# A nanobody against Fusobacterium precorrin-2 dehydrogenase

The target is precorrin-2 dehydrogenase from Fusobacterium: MANKFFPVSIDLNNKNVLIIGAGKIALRKTETLLNYNCNITVITKDILEEKFLELEKNNRIKIFKNQKFEEKFLENIFLVIAATDNEVLNKNISQLCMSKNVLVNNITSKDDMNVRFASIYEKDDIQIAISANANPKKAVEIKNKIKNIFEK

The starting nanobody, numbered sequentially along its chain: QVQLVESGGGLVQPGGSLRLSCAASGITFSNNIMGWYRQAPGKQRELVARSYFGTPPDYADSVKGRFTISRDNDKSTVYLQMNSLKPEDTAVYYCNIEYGDFDSFKDLESWGQGTQVTVSS

In silico complex, binder last:
């Protein structure tokens, strides 16, 4: 039986990343991506995390507010994060992206995506990515153990 | 298990200062969003300050310029420096950590037990 998700590092420099949704999980993804030199656009009907408004005001991200996702938004997008609370919507976005060979992560599914993210530990020039088969709590626990070993 | 223990509360005169600490166990800090919240008697819990890992902190309007959130990742501790304290800052102060990472699709968070701050003559 072949594994579906192959662990790699991807180059995000100057890449266009589209995030659909503006809740807690979308904010976490955004905060991490702000440490990389990528162009972040958020599309959402409702902004649930007010930090997004500050990020827009400071020109850290671009937001389309009160905006339904439409296929045209995929133009020149490298990575999509379907991060709404609507499972059916996220699935439809993910399937559309995969049909167009656009990289997509779906926060409401374990397999309905072509990109799975990892828990990340960085120290000096070392980067360790930890994946626990879509179990992020287990991945964080392992990250904590690794960090304790490296920093003791 | 992620556990949070607040300390540094107490009684202080108006205009005084306190430094709250929140020590975490069961986690080492990295890509964590952390915050201080407070609850005064008969009121709902409200955000005081929130520390991010990609952007500057947020502060409630009522504490801007007086309170500073900071963290020490090596000590797994988040701090709240409270200056120019007013009687309306009297509350139980709670620490919160969102300890998920980039692979998280759930809210992974923990709360402390709270520490009392009383600003009174």
């Amino acid at each position: 039986m072949a594994n579906k998700f192959f662990p790699v590092s991807i180059d995000l420099n100057n890449k266009n990343v589209l995030i659909i949704g503006a809740g807690k999980i979308a904010l976490r993804k955004t905060e991490t991506l702000l440490n990389y030199n990528c162009n972040i656009t958020v599309i959402t009907k409702d902004i649930l995390e007010e930090k997004f408004l500050e990020l827009e005001k400071n020109n850290r991200i671009k937001i389309f507010k009160n905006q339904k996702f439409e296929e045209k938004f995929l133009e020149n997008i490298f990575l999509v994060i379907a991060a709404t609370d609507n499972e059916v919507l996220n699935k439809n976005i993910s399937q559309l992206c995969m049909s167009k060979n656009v990289l997509v992560n779906n926060i409401t599914s374990k397999d309905d995506m072509n990109v799975r993210f990892a828990s990340i530990y960085e120290k000096d020039d070392i980067q360790i990515a930890i994946s626990a088969n879509a179990n992020p709590k287990k991945a964080v626990e392992i990250k904590n153990k690794i960090k304790n070993i490296f920093e003791k | 298990q992620v556990q949070l223990v607040e300390s540094g509360g107490g009684l202080v005169q108006p205009g005084g200062s306190l430094r709250l600490s929140c020590a975490a166990s069961g986690i080492t800090f990295s890509n964590n969003i952390m915050g201080w919240y407070r609850q005064a008697p008969g009121k709902q819990r409200e955000l005081v300050a929130r520390s991010y890992f990609g952007t500057p902190p947020d502060y409630a309007d009522s504490v801007k310029g007086r309170f500073t959130i900071s963290r020490d990742n090596d000590k797994s501790t988040v701090y709240l420096q409270m200056n120019s304290l007013k009687p309306e800052d009297t509350a139980v102060y709670y620490c919160n950590i969102e300890y998920g990472d980039f692979d998280s699709f759930k809210d992974l968070e923990s709360w402390g037990q709270g520490t009392q701050v009383t600003v009174s003559s």

All structures here are predicted, and every binding outcome is computed from them rather than measured.

## The loops along the target's helices

Q: With the starting nanobody as the template, what does G100->Y in CDR3 do?

A: It is strongly disfavored by the calculation. G100 hydrogen bonds through its backbone to target R28, whereas the mutant has no reliable pose. Glycine fits tight spaces and unusual backbone angles, so a ring probably crowds or reshapes the loop.

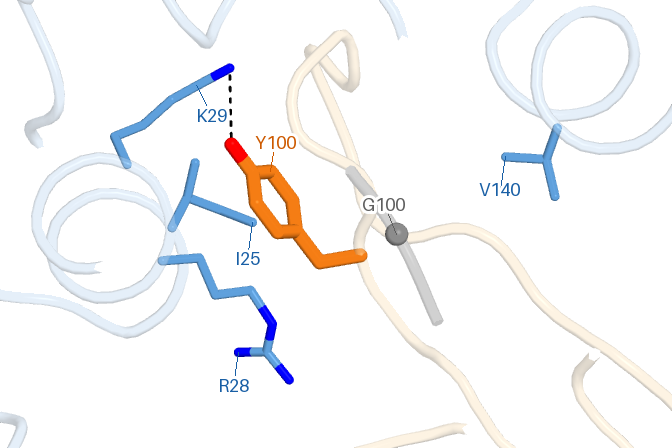
G100->Y beside target I25, R28, K29 and V140, with the old side chain gray, the new one orange and target residues blue. These views use one predicted model apiece and draw its polar contacts as dashes; the text goes by what most predictions agree on, which may be fewer bonds.

Q: What about Y52->W in CDR2?

A: Tryptophan is predicted to impair binding severely. Y52 rests against target E31 and K51, and with W52 the complex cannot be modelled with confidence. The larger ring may not fit between those long side chains.

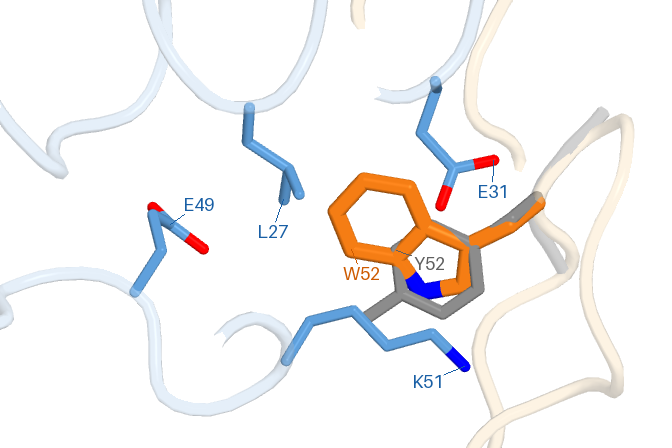
Y52->W, laid onto the template's pose, with target L27, E31, E49 and K51.

Q: How do F53->Y and D58->L in CDR2 fare with D101->Y and F105->V in CDR3?

A: The mutant is far inferior by the score, and its placement is uncertain. In the template, F53 lies on target E31 and T32, and F105 on target I107, A134 and P136. D58 and D101 form salt bridges to target K51 and K143, respectively. Removing both charges could be costly, but no single mutation can be blamed.

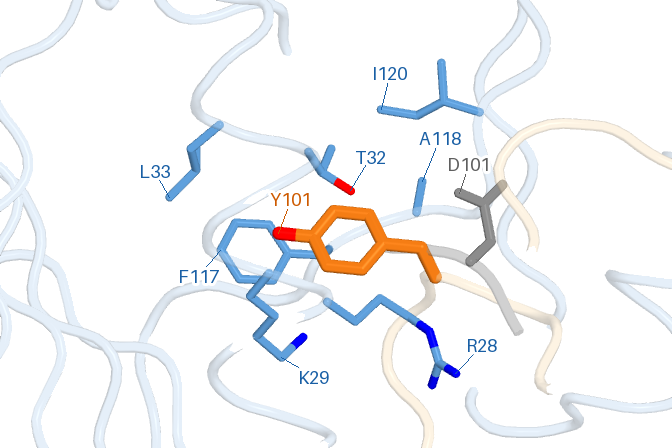
D101->Y with target R28, K29, T32, L33, F117, A118 and I120.

Q: What follows from T55->F in CDR2?

A: The modelled interface deteriorates sharply. T55 hydrogen bonds to target E31 and K51 and nestles against L55 of the target. Phenylalanine yields no dependable pose, perhaps because it trades a useful hydroxyl for considerable bulk.

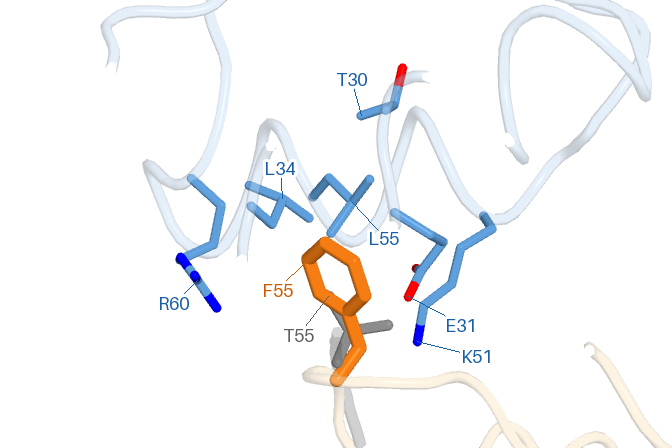
T55->F, laid onto the template's pose, with target T30, E31, L34, K51, L55 and R60.

Q: And Y52->F with F53->L, side by side in CDR2?

A: The pair is computed to be unfavorable. F52 keeps the tyrosine's packing and adds target L27, but L53 loses hold of target E31 and T32. Binder G54 and T55 also give up hydrogen bonds to E31. The ring at 53 may brace this turn, although the two mutations are not separated.

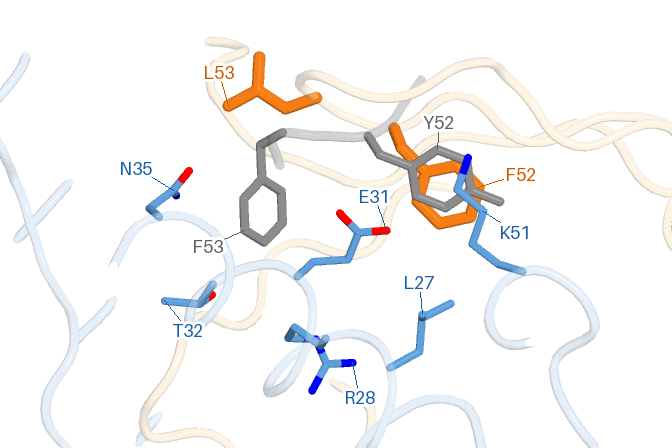
Y52->F and F53->L with target L27, R28, E31, T32, N35 and K51.

Q: What happens with I33->F in CDR1?

A: It is predicted to improve binding. I33 only grazes target R28, while F33 lies against target L27, R28 and E31, and binder D107 gains contact with target K24. The ring plausibly fills a gap, since even charged residues offer nonpolar carbon stems to pack against. This mutant becomes the template.

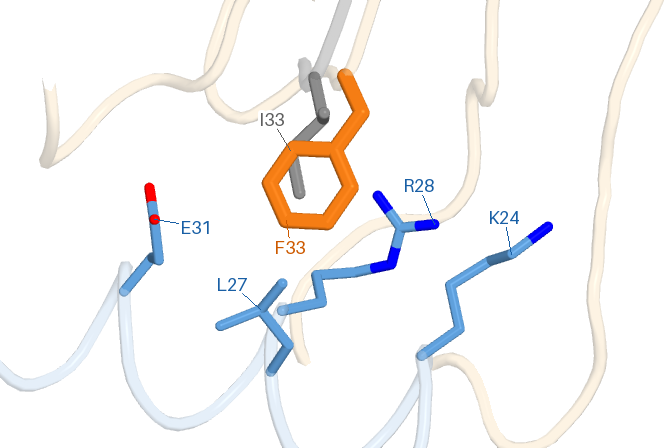
I33->F with target K24, L27, R28 and E31.

## CDR3 and its neighboring loops

Q: How does F105->N in CDR3 compare with this template?

A: The calculation disfavors it heavily. F105 covers a nonpolar patch made of target I107, A134 and P136, and the asparagine mutant finds no convincing pose. In this setting, a small amide apparently cannot replace that packing.

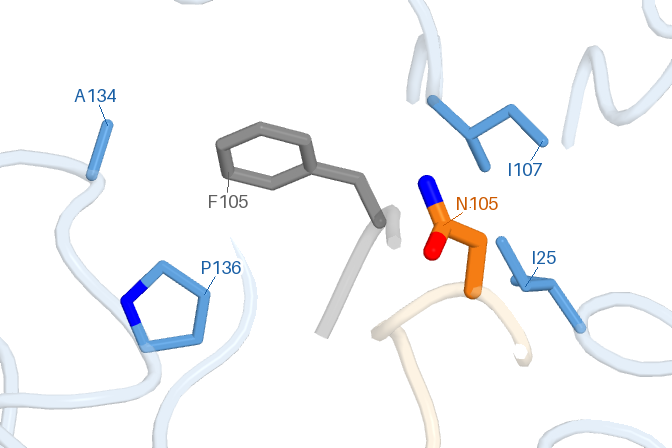
F105->N, laid onto the template's pose, with target I25, I107, A134 and P136.

Q: Suppose F105->N comes with F102->N in CDR3, T28->D in CDR1 and P56->G in CDR2?

A: The modelled interface improves, and all four mutations enter the template. Binder N105 still touches target I107 and now hydrogen bonds to target K29. N102 gives up the ring's packing on target T32 and L33 but makes side-chain hydrogen bonds to K29 and T32. D28 exchanges hydrogen bonds to target N144 for a salt bridge to target K143, and G56 keeps the backbone bond to target K51.

No mutation can take sole credit, but the effect of F105->N evidently depends on its company. The two asparagines may let CDR3 settle differently around the target's K29.

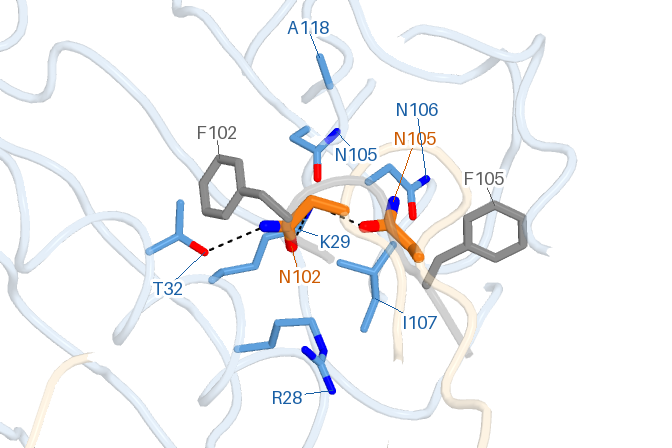
F102->N and F105->N with target R28, K29, T32, N105, N106, I107 and A118.

Q: What comes of T55->S in CDR2 with D107->I in CDR3?

A: This pair is favored by the calculation and is carried into the template. S55 sheds threonine's packing but preserves its hydrogen bonds to target E31. Binder I107 gives up a salt bridge to target K24 and lies on target I25 and R28, while binder D103 gains a salt bridge to target R116. Nonpolar packing may be worth more here than the lost charge pair, though neither mutation is tested alone.

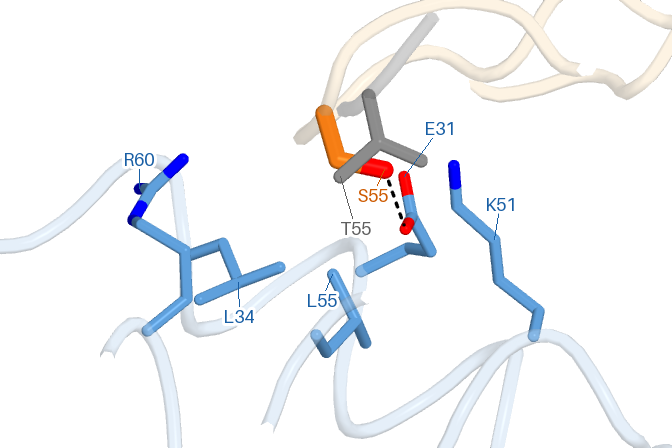
T55->S with target E31, L34, K51, L55 and R60.

## Around target R28 and E31

Q: Where does F53->L in CDR2 lead when joined by G100->L in CDR3?

A: The result is inferior by the score. L53 keeps target E31 but loses the ring's contact with target R28 and T32. L100 reaches target I25, R28 and K29, which glycine scarcely could, yet binder N31 and N102 lose backbone hydrogen bonds to R28 and K29, respectively. The added packing may come at the expense of its neighbors.

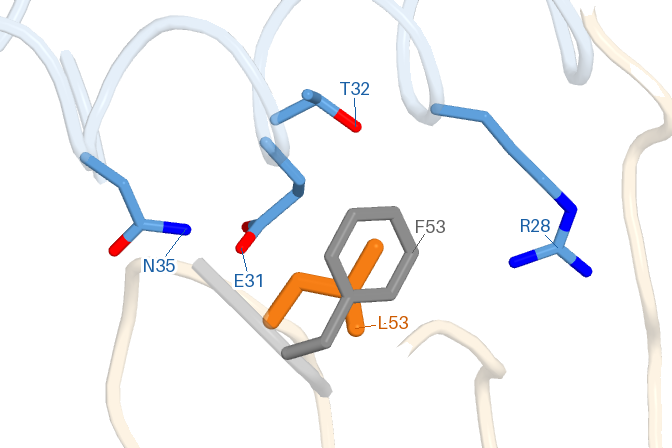
F53->L with target R28, E31, T32 and N35.

Q: What is the effect of F33->M in CDR1 with S55->G in CDR2?

A: Together they are computed to be highly unfavorable. M33 fails to hold the ring's place on target L27 and E31. G55 loses serine's hydrogen bonds to E31 and only brushes target K51 and E54. Both changes loosen the grip on E31, which a regained salt bridge from binder R50 to target E49 seems unable to offset.

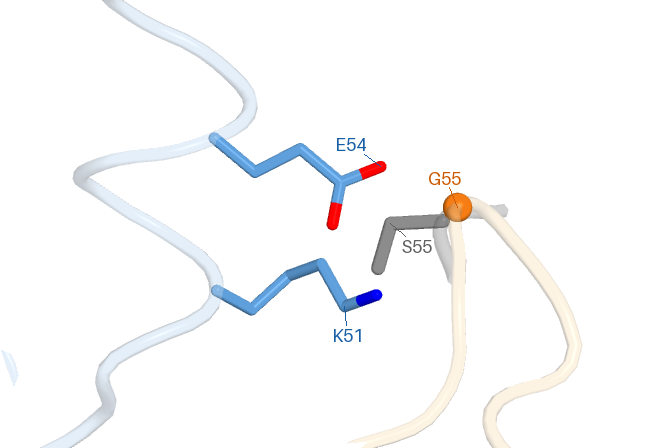
S55->G with target K51 and E54, the earlier binder laid onto the new pose.

Q: How does F53->Y in CDR2 do by itself?

A: Predicted binding is essentially unchanged, and the template keeps phenylalanine. Y53 still lies on target E31 and T32, adding hydrogen bonds to T32 and the backbone of target R28. A hydroxyl must shed water to make such bonds, which may cancel the gain.

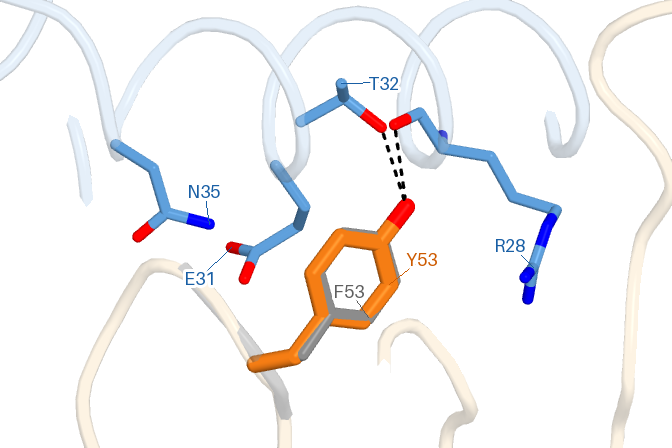
F53->Y with target R28, E31, T32 and N35.

## The middle of CDR3 and its flanks

Q: What if G26->R in CDR1 accompanies G100->V, D103->N and S104->T in CDR3?

A: The combination is predicted to impair binding. R26 gains a backbone bond to target N144, and V100 adds packing on target I25 and R28. However, N103 loses aspartate's salt bridge to target R116 and its hydrogen bonds to the backbone of target A132, N133 and A134. T104 slips off target A134 and P136. Releasing that target loop is a plausible cause, though the mutations are not isolated.

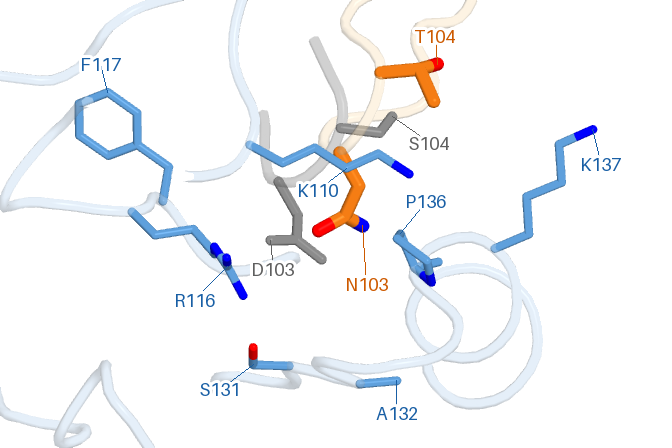
D103->N and S104->T with target K110, R116, F117, S131, A132, P136 and K137.

Q: And D103->Y alone, in CDR3?

A: The calculation rates it about even, so D103 stays. Tyrosine forfeits the salt bridge to target R116 but keeps the hydrogen bonds to the loop backbone, extending them to target N135. Its ring spreads over target residues including F117, S119 and P136. Broad packing appears to compensate for the charge.

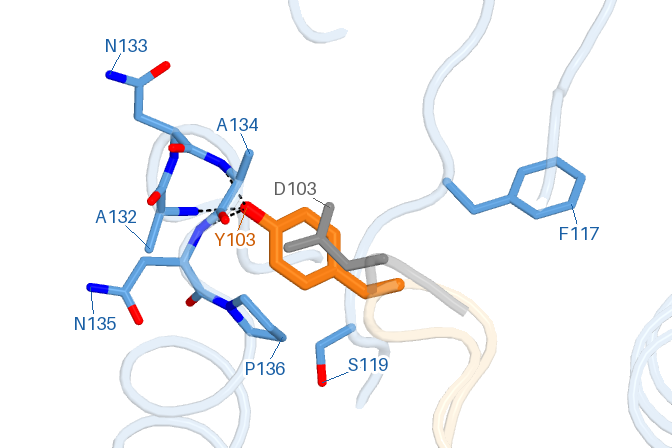
D103->Y with target F117, S119, A132, N133, A134, N135 and P136.

Q: What about F33->L in CDR1 and S55->A in CDR2, with D101->Y and K106->F in CDR3?

A: The modelled interface deteriorates badly, leaving no trustworthy pose. The mutations remove the ring on target L27 and E31, the hydroxyl bonded to E31, the carboxylate bonded to target S119 and the lysine resting on target P136. Without new contacts to inspect, the damage cannot be apportioned.

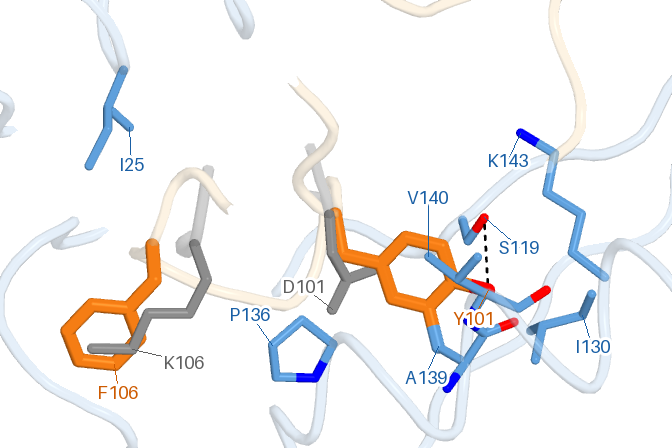
D101->Y and K106->F with target I25, S119, I130, P136, A139, V140 and K143.

## The whole interface

The best design carries T28->D, I33->F, T55->S, P56->G, F102->N, F105->N and D107->I. It is far superior to the start by the score, and its interface is confidently predicted.

Its sequence is: QVQLVESGGGLVQPGGSLRLSCAASGIDFSNNFMGWYRQAPGKQRELVARSYFGSGPDYADSVKGRFTISRDNDKSTVYLQMNSLKPEDTAVYYCNIEYGDNDSNKILESWGQGTQVTVSS

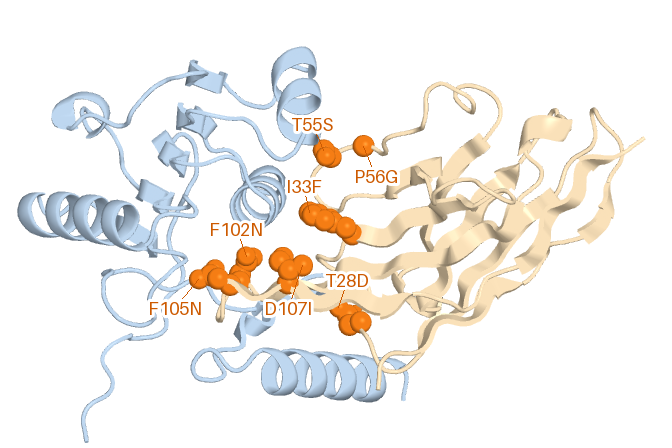
The final complex, with the target pale blue, the binder pale orange and side chains that differ from the start as orange spheres.

Along the target helix bearing L27, R28, E31 and T32, the predictions favor aromatic rings at binder positions 33, 52 and 53: phenylalanine at 33, tyrosine at 52, and either at 53. A small hydroxyl side chain at binder 55 suits target E31, and every template retains binder D58 against target K51.

In CDR3, they favor asparagines at 102 and 105 around target K29, and isoleucine at 107 on target I25, although these gains all come from combined mutations. Binder 103 appears to need a hold on the backbone of target A132 to A134, which aspartate or tyrosine supplies.

The calculation disfavors tryptophan at binder 52, phenylalanine at 55 and tyrosine at 100, as well as asparagine at 105 without its accompanying mutations. Every mutant that enlarges G100, replaces D101, or removes the ring at 33 or 53 also has poorer predicted binding, though mostly alongside other changes.